Engineer: What surface does this minibinder cover on its target, a cytochrome c oxidase assembly protein from Saccharomycetales?

The target sequence: MSRASKITFALSTLFTVASVVMVYDLQESEREAIAMGPVKDAKRVKEKEEDRLKEQLAKERKKELNRLEHLEQIELKKKYESMQPLSNVTLTAEDE

The starting binder: SPKEEFAEKVTSKAESNPGFITSLVISGVSEILEDLAENPNASKEEIEESLNAIATIIQEGAATIELILDTAEEVIERIANQ

Backbone model:
């Protein structure tokens, strides 16, 4: 079994465990909030907070997926440079 | 105030949990890239296997992030409908 396969298996297992824990933790937070019961101004709070939280979640989704996409592009560049006679590309340190 | 506290709790988890998953992806990808760099005699098959593993890790990480954020959104909607 290659090292890459071992790393992939370990991370897939970690992703599964992490997702179960994180989903459970989110659902437990729901039960705590439901125990508070509805209030008269909950609808106004709901609309304001729901919109704000959805915008924050959409922003976080885009941020993290862009980071992963950027990493994938860097990996493909390194593959082509190590396999083909292309011009040398210095590994760019993150300037900022 | 207590509902605001729980809403902030859900938002905080939804913001920090994806970052943790991204860190795991970066660590795994970096490890595979370092392993590839230390083996200049790797066969074409070994290189493709490593690059496929990287793609798999990125795809699985993205799916995990989507699951967490989708769950957080569903929780927020269920709380709001109470």
């Amino acid at each position: 079994m290659s090292r890459a396969s071992k790393i992939t298996f370990a991370l897939s297992t970690l992703f599964t465990v992490a997702s179960v824990v994180m989903v459970y933790d989110l659902q437990e937070s729901e039960r705590e909030a439901i125990a508070m019961g509805p209030v008269k101004d909950a609808k106004r709070v709901k609309e304001k907070e729901e919109d704000r939280l959805k915008e924050q979640l959409a922003k976080e989704r885009k941020k993290e997926l862009n980071r992963l996409e950027h990493l994938e592009q860097i990996e493909l560049k390194k593959k082509y440079e190590s396999m083909q006679p292309l011009s040398n590309v210095t590994l760019t340190a993150e300037d900022e | 105030s207590p509902k605001e506290e729980f809403a902030e709790k859900v938002t905080s988890k939804a913001e920090s949990n994806p970052g943790f998953i991204t860190s795991l992806v970066i660590s795994g990808v970096s490890e595979i890239l370092e392993d590839l760099a230390e083996n200049p005699n790797a066969s074409k098959e070994e290189i493709e296997e490593s690059l496929n593993a990287i793609a798999t890790i990125i795809q699985e990480g993205a799916a995990t992030i989507e699951l967490i954020l989708d769950t957080a959104e569903e929780v927020i909607e269920r709380i709001a409908n109470q």

Analyst: Its two helices lie along helical stretches of the target, covering hydrophobic residues such as Phe15, Met22 and Leu68 and charged ones such as Arg3, Asp25 and Glu30. Every structure here, and every gain, loss or neutral effect, is a computational estimate rather than a measurement. Each variant is built on and compared with the baseline, the best design so far.

Engineer: Does p.Gly28Leu strengthen the binder's hold on the target?

Analyst: No, predicted binding gets far weaker. Binder Gly28 grazes target Ile7 and Leu11, and with leucine the complex has no reliable arrangement. Those neighbours are hydrophobic, but there may be too little room for a sizeable side chain.

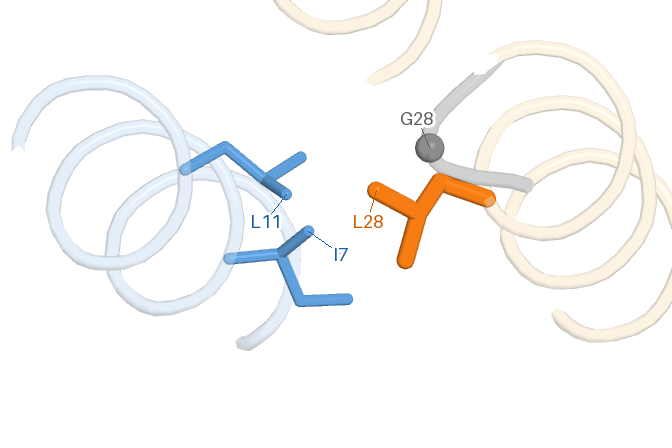
The p.Gly28Leu replacement near target Ile7 and Leu11, with the old residue gray, the new one orange and target residues blue. Only one of the repeated predictions is pictured each time, with dashes for its possible hydrogen bonds; the text goes by what most predictions agree on, which may be fewer bonds.

Engineer: How does p.Phe20Lys/p.Ile54Phe change affinity?

Analyst: It probably lowers it sharply. In the baseline, binder Phe20 rests on target Met22 and binder Ile54 on target Glu75. The variant cannot be placed with confidence. Either a charge at a hydrophobic contact or a bulky ring at position 54 could be responsible.

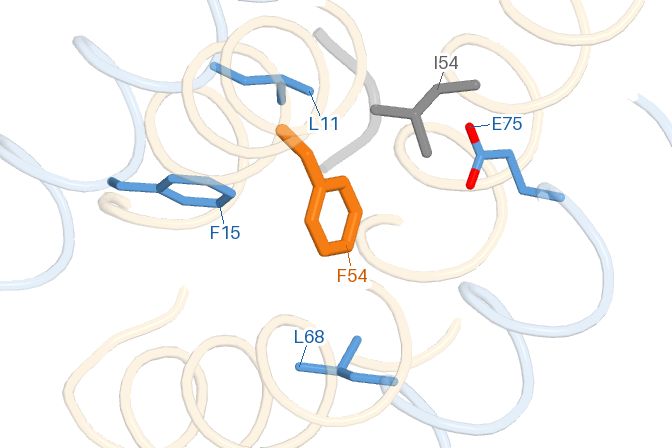
The p.Ile54Phe replacement, overlaid on the earlier design's pose, with target Leu11, Phe15, Leu68 and Glu75.

Engineer: Identify the impact of p.Gln82Asn on binding strength.

Analyst: Predicted strength is essentially unaffected. The binder's terminal glutamine lies against target Ile34, while the shorter asparagine only brushes Ile34, Gly37 and Pro38. That packing seems dispensable.

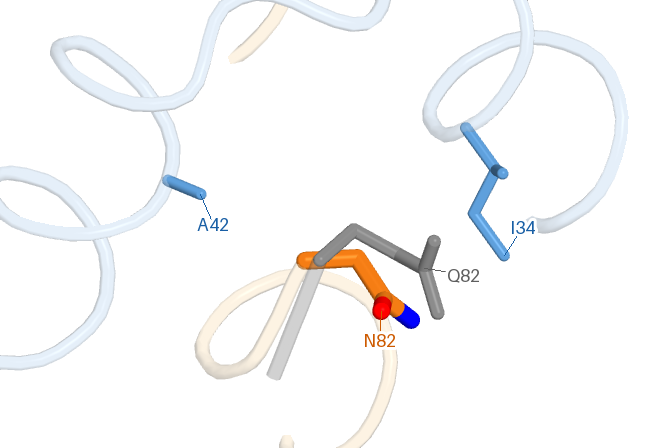
The p.Gln82Asn replacement with target Ile34 and Ala42.

Engineer: How would you describe the impact of p.Leu51Gly?

Analyst: Negligible, most likely. Binder Leu51 packs against target Glu75 and Lys79, whereas glycine only skims Leu76 and Lys79. Binder Val29 picks up target Glu75, which may compensate.

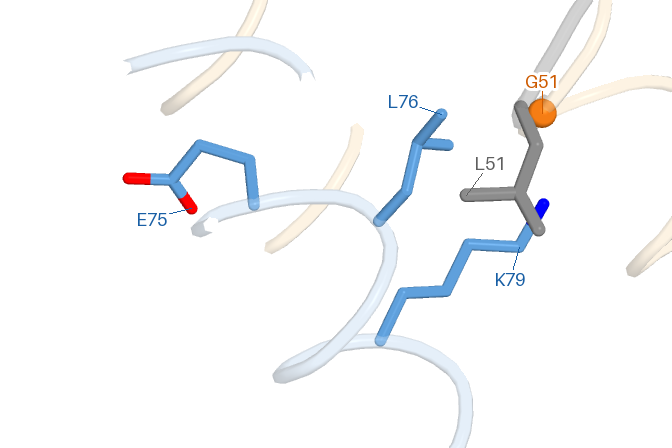
The p.Leu51Gly replacement with target Glu75, Leu76 and Lys79.

Engineer: Rate p.Gly19Tyr/p.Ala72Tyr: helps, hurts, or neutral?

Analyst: Neutral, by prediction. Binder Tyr19 hardly engages the target, much like the glycine. Binder Tyr72 keeps target Leu26 and adds Leu57, but binder Lys13 and Phe20 lose packing, so gains and losses may cancel.

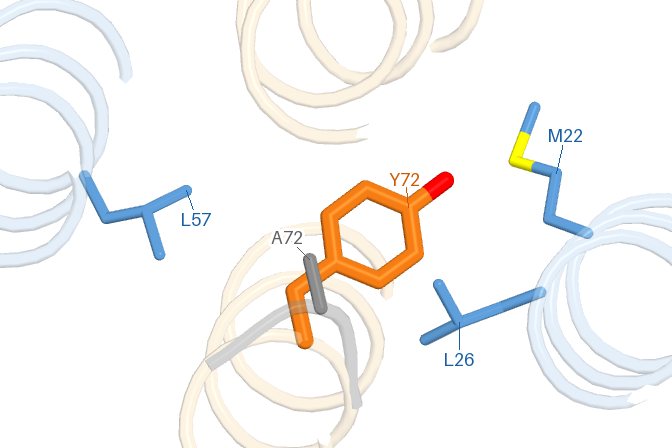
The p.Ala72Tyr replacement with target Met22, Leu26 and Leu57.

Engineer: What happens to binding if we go with p.Lys13Leu?

Analyst: Nothing really; it is predicted to stay roughly unchanged. Binder Lys13 forms a salt bridge with target Asp25, hydrogen-bonds to Ser29 and leans on Leu26, while leucine keeps no lasting contact. Such polar bonds may contribute little overall because water competes for them.

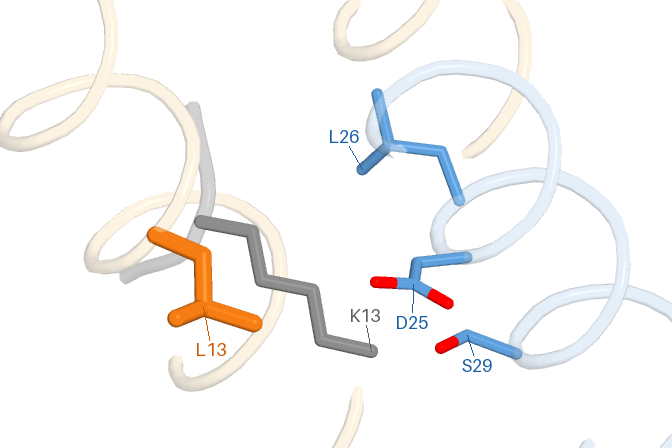
The p.Lys13Leu replacement with target Asp25, Leu26 and Ser29.

Engineer: Does p.Ile54Asn strengthen the hold?

Analyst: No, modelled binding gets much weaker. Binder Ile54 sits against target Glu75, and with asparagine no dependable pose emerges. Glutamate has a nonpolar stem, which a compact hydrophobic side chain probably suits better than a polar amide. Asparagine also favors helices less.

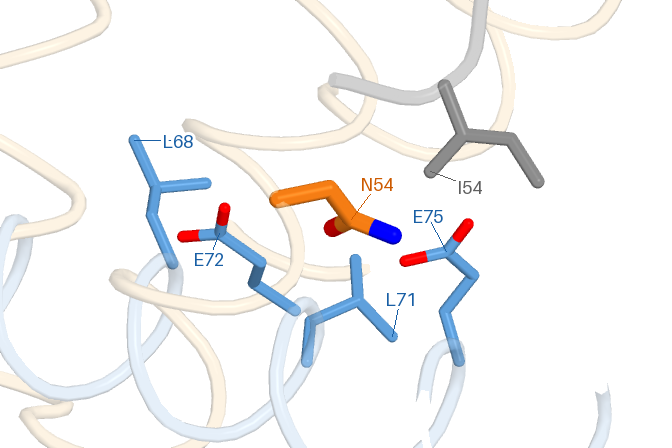
The p.Ile54Asn replacement, overlaid on the earlier design's pose, with target Leu68, Leu71, Glu72 and Glu75.

Engineer: How does p.Lys13Val/p.Lys44Trp change affinity?

Analyst: It probably lowers it. In the baseline, binder Lys13 engages target Asp25, Leu26 and Ser29, and binder Lys44 grazes target Met83. The variant's pose is too uncertain to read. Since leucine is tolerated at 13, I suspect valine's poorer helix preference or the bulky tryptophan, though neither is isolated.

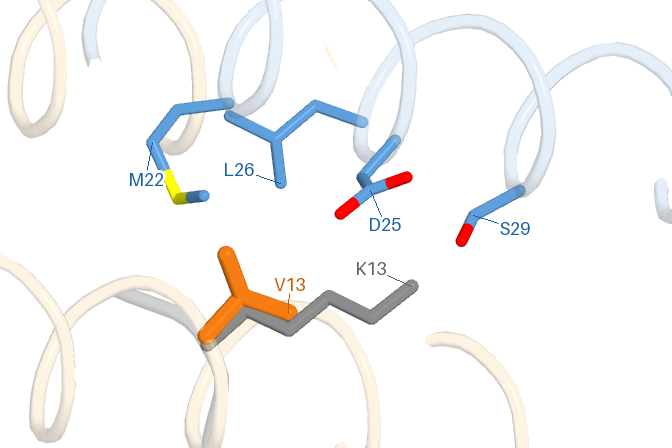
The p.Lys13Val replacement with target Met22, Asp25, Leu26 and Ser29.

Engineer: Identify the impact of p.Thr11Ser/p.Glu73Lys.

Analyst: Computed binding strength is about the same. Binder position 11 trades packing on target Leu53 for a light touch on Gln56. Binder position 73 barely reaches target Leu57 with either charge, so both positions look peripheral.

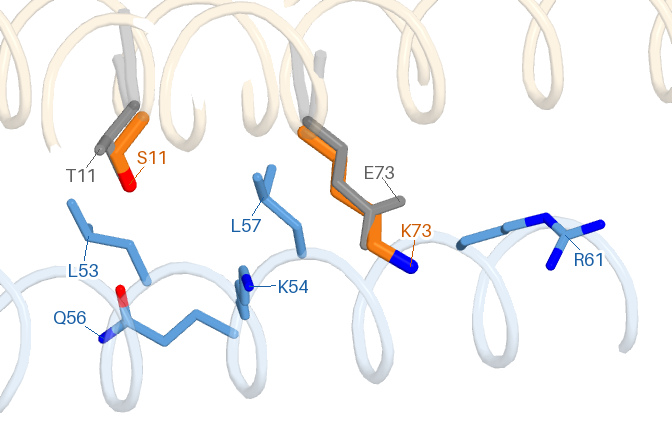
The p.Thr11Ser/p.Glu73Lys replacements with target Leu53, Lys54, Gln56, Leu57 and Arg61.

Engineer: How would you describe the impact of p.Asn17His?

Analyst: Positive, most likely, and this variant replaces the starting design as the baseline. Binder His17 keeps the asparagine's packing on target Met22 and adds a hydrogen bond to Asp25. A ring that can both pack and donate a hydrogen bond plausibly suits this mixed patch, outweighing losses such as binder Glu31's salt bridge to target Arg3.

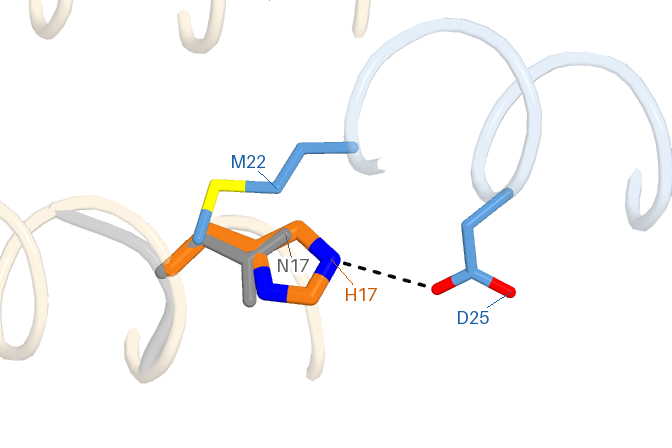
The p.Asn17His replacement with target Met22 and Asp25.

Engineer: Does p.Lys13Asn/p.Ile21Tyr help, hurt, or do neither?

Analyst: It hurts badly in the prediction. Binder Ile21 nestles against target Phe15 and Met22, and the variant has no trustworthy pose. Binder Lys13's bonds appear dispensable, so tyrosine crowding that hydrophobic patch is a reasonable guess, though asparagine could also weaken the helix.

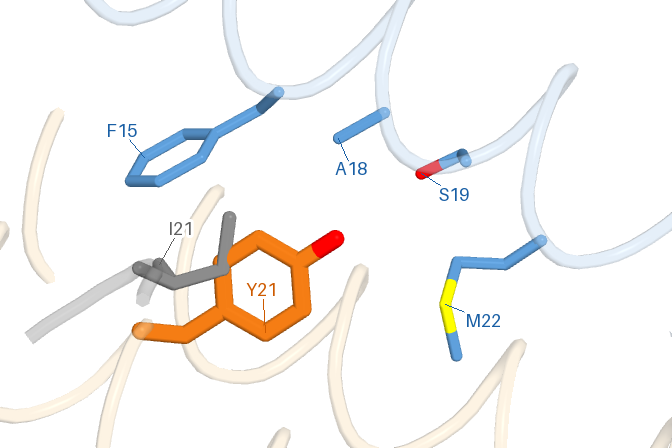
The p.Ile21Tyr replacement with target Phe15, Ala18, Ser19 and Met22.

Engineer: What happens if we go with p.Glu60Tyr?

Analyst: Binding is expected to get weaker. Binder Glu60 hydrogen-bonds to target Ser12 and lies against Phe15. Tyrosine packs against both and bonds to target Thr16 instead. The Ser12 bond may matter, but with packing also gained elsewhere, the contacts don't clearly explain the decline.

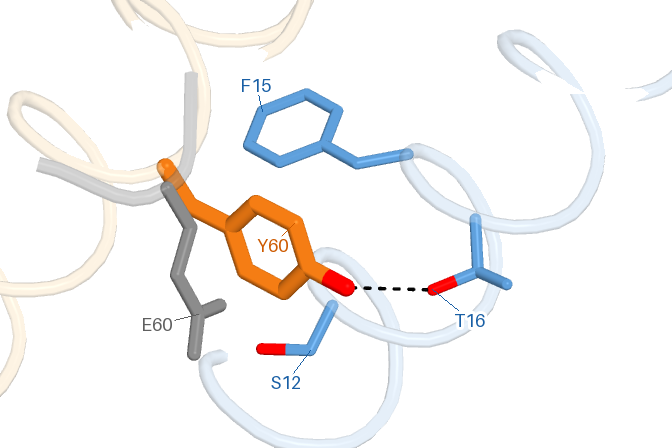
The p.Glu60Tyr replacement with target Ser12, Phe15 and Thr16.

Engineer: Does p.Pro18Val strengthen the hold?

Analyst: Yes, it greatly strengthens predicted binding, and it joins His17 in the baseline. Binder Pro18 only grazes target Glu64, whereas valine packs against it, and binder Glu31 regains its bridge to target Arg3. Proline lacks a backbone hydrogen-bond donor, so removing it may also let the helix settle better along the target.

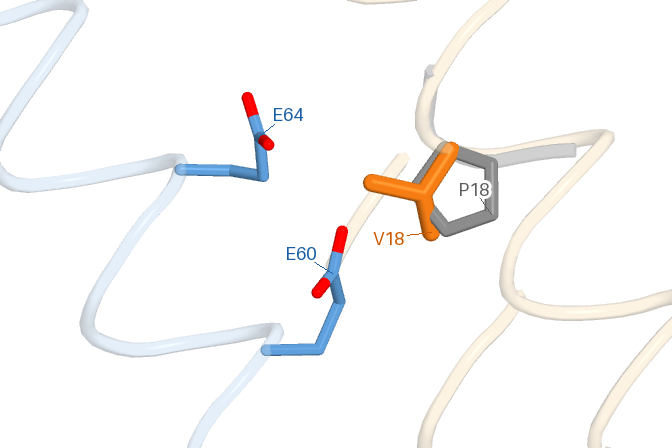
The p.Pro18Val replacement with target Glu60 and Glu64.

Engineer: How does p.Gly28Glu change affinity?

Analyst: It probably lowers it a great deal. Glutamate presses on target Leu11, which glycine only brushes, but binder Glu31 and Ile32 lose target Ile7, and Glu31's bridge to target Arg3 breaks. As with leucine here, added bulk seems to prevent a close approach.

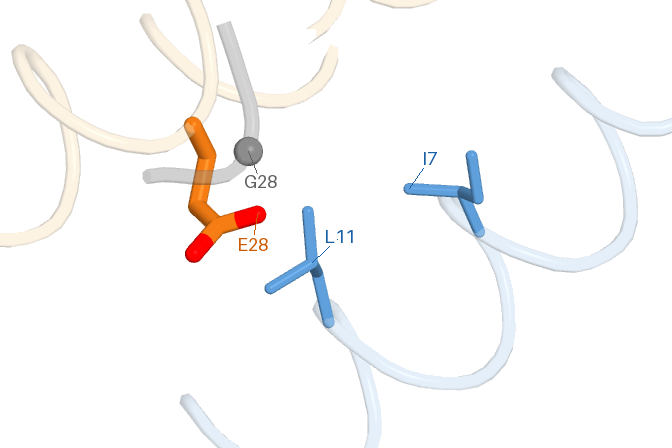
The p.Gly28Glu replacement with target Ile7 and Leu11.

Engineer: Identify the impact of p.Thr11Ser alone.

Analyst: Predicted binding strength is largely unaffected. In this baseline binder Thr11 rests on target Leu57, and serine only skims Gln56 and Leu57. Threonine's extra methyl group again seems to matter little.

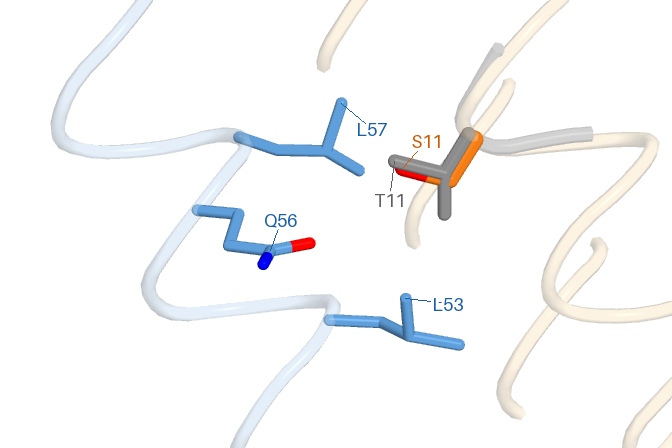
The p.Thr11Ser replacement with target Leu53, Gln56 and Leu57.

Engineer: How would you describe the impact of p.Val25Trp/p.Leu67Asn?

Analyst: Negative, most likely. Binder Val25 fits against target Phe15 and Leu68, yet the larger tryptophan scarcely meets Phe15. Binder position 67 swaps hydrophobic contact with target Val23 for a hydrogen bond to Ser19, and binder Val18 loses target Glu64. Either replacement could spoil the fit.

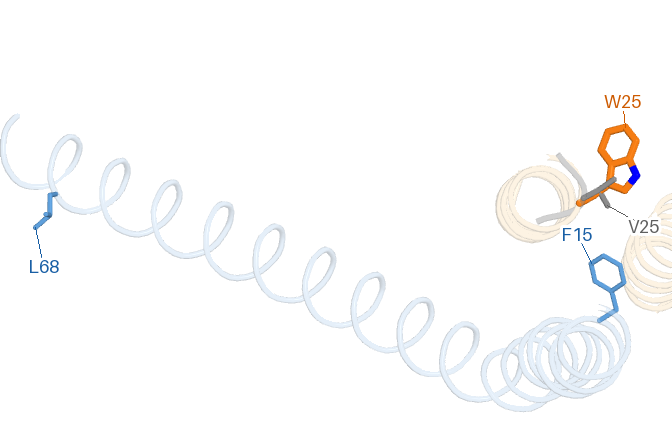
The p.Val25Trp replacement with target Phe15 and Leu68.

Engineer: Rate p.Arg78Gln: helps, hurts, or neutral?

Analyst: Neutral, as modelled. Binder Arg78 packs and forms a salt bridge with target Glu30, and glutamine retains only the packing. The charge pairing apparently adds little.

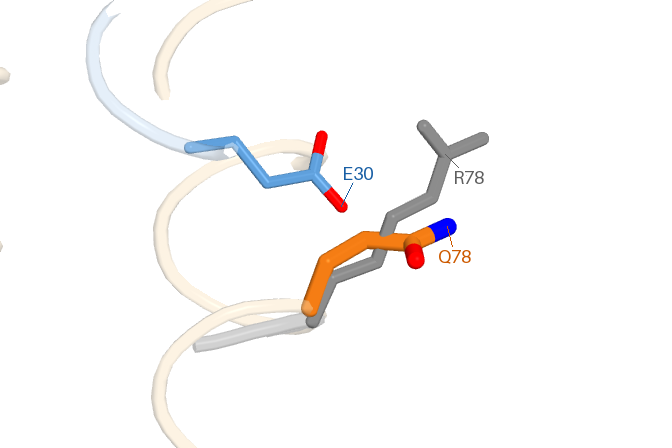
The p.Arg78Gln replacement with target Glu30.

Engineer: What happens if we go with p.Ser50Asp/p.Val75Ala?

Analyst: Predicted binding improves, and both replacements enter the baseline. Binder position 50 grazes target Ala4 before and after, while position 75 keeps target Glu30 and gives up Gln27. Elsewhere, binder Glu38 gains a salt bridge to target Arg3 and binder Lys13 packs against target Leu26, though some packing on target Ala4 and Thr8 goes. The binder may seat differently, but neither replacement can be credited alone.

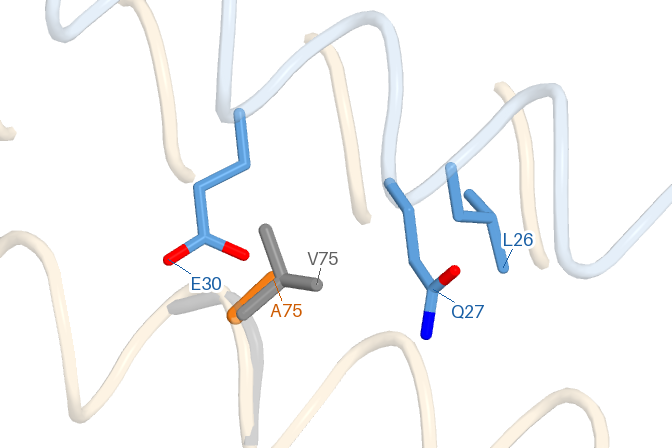
The p.Val75Ala replacement with target Leu26, Gln27 and Glu30.

Engineer: Does p.Ile79Ala strengthen the hold?

Analyst: No, computed binding gets weaker. Binder Ile79 lies against target Glu30, while alanine makes no stable contact, and binder Ala75 loses Glu30 too. The larger hydrophobic side chain probably anchors this end of the helix.

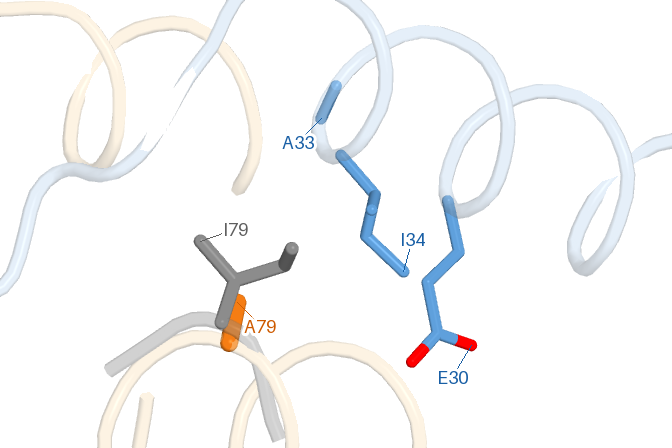
The p.Ile79Ala replacement with target Glu30, Ala33 and Ile34.

Engineer: Which design comes out best overall?

Analyst: The one carrying p.Asn17His/p.Pro18Val/p.Ser50Asp/p.Val75Ala. It is predicted to bind far better than the start, with a confidently modelled interface.

Its sequence: SPKEEFAEKVTSKAESHVGFITSLVISGVSEILEDLAENPNASKEEIEEDLNAIATIIQEGAATIELILDTAEEAIERIANQ

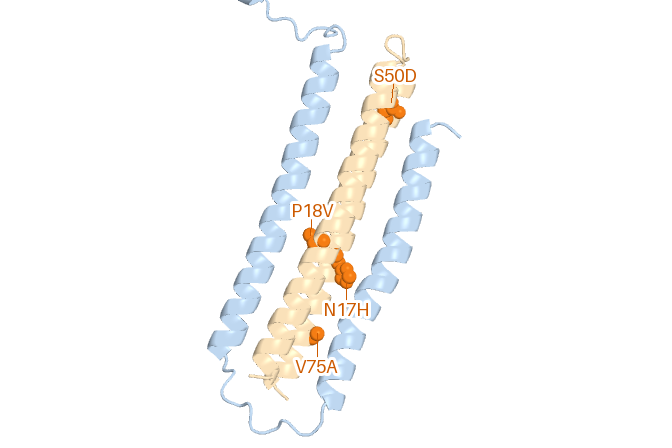
The whole final complex, with the target pale blue, the binder pale orange and side chains that differ from the start as orange spheres.

Engineer: So what does this target want from a binder?

Analyst: The predictions favor aliphatic side chains that fit closely. On the binder, that means valine rather than proline at 18 against target Glu64, isoleucine at 54, and Ile79 against target Glu30. Binder Ile21 and Val25 around target Phe15, and binder Phe20 on target Met22, also look worth keeping, though that evidence comes from paired replacements.

Where the surface mixes polar and hydrophobic groups, they favor residues that serve both: binder His17 on target Met22 and Asp25, and binder Glu60 on target Ser12 and Phe15. Binder Asp50 and Ala75 are favored as a pair. Acidic binder residues gather around target Arg3, but a salt bridge is not automatically valuable, since those from binder Lys13 and Arg78 can each go at little predicted cost. Binder positions 11, 51 and 82 also tolerate smaller residues.

The predictions argue against bulk in place of binder Gly28, a polar amide at 54, tyrosine at 60 and trimming 79 to alanine. Less certainly, they discourage large aromatic rings at 21, 25 and 54.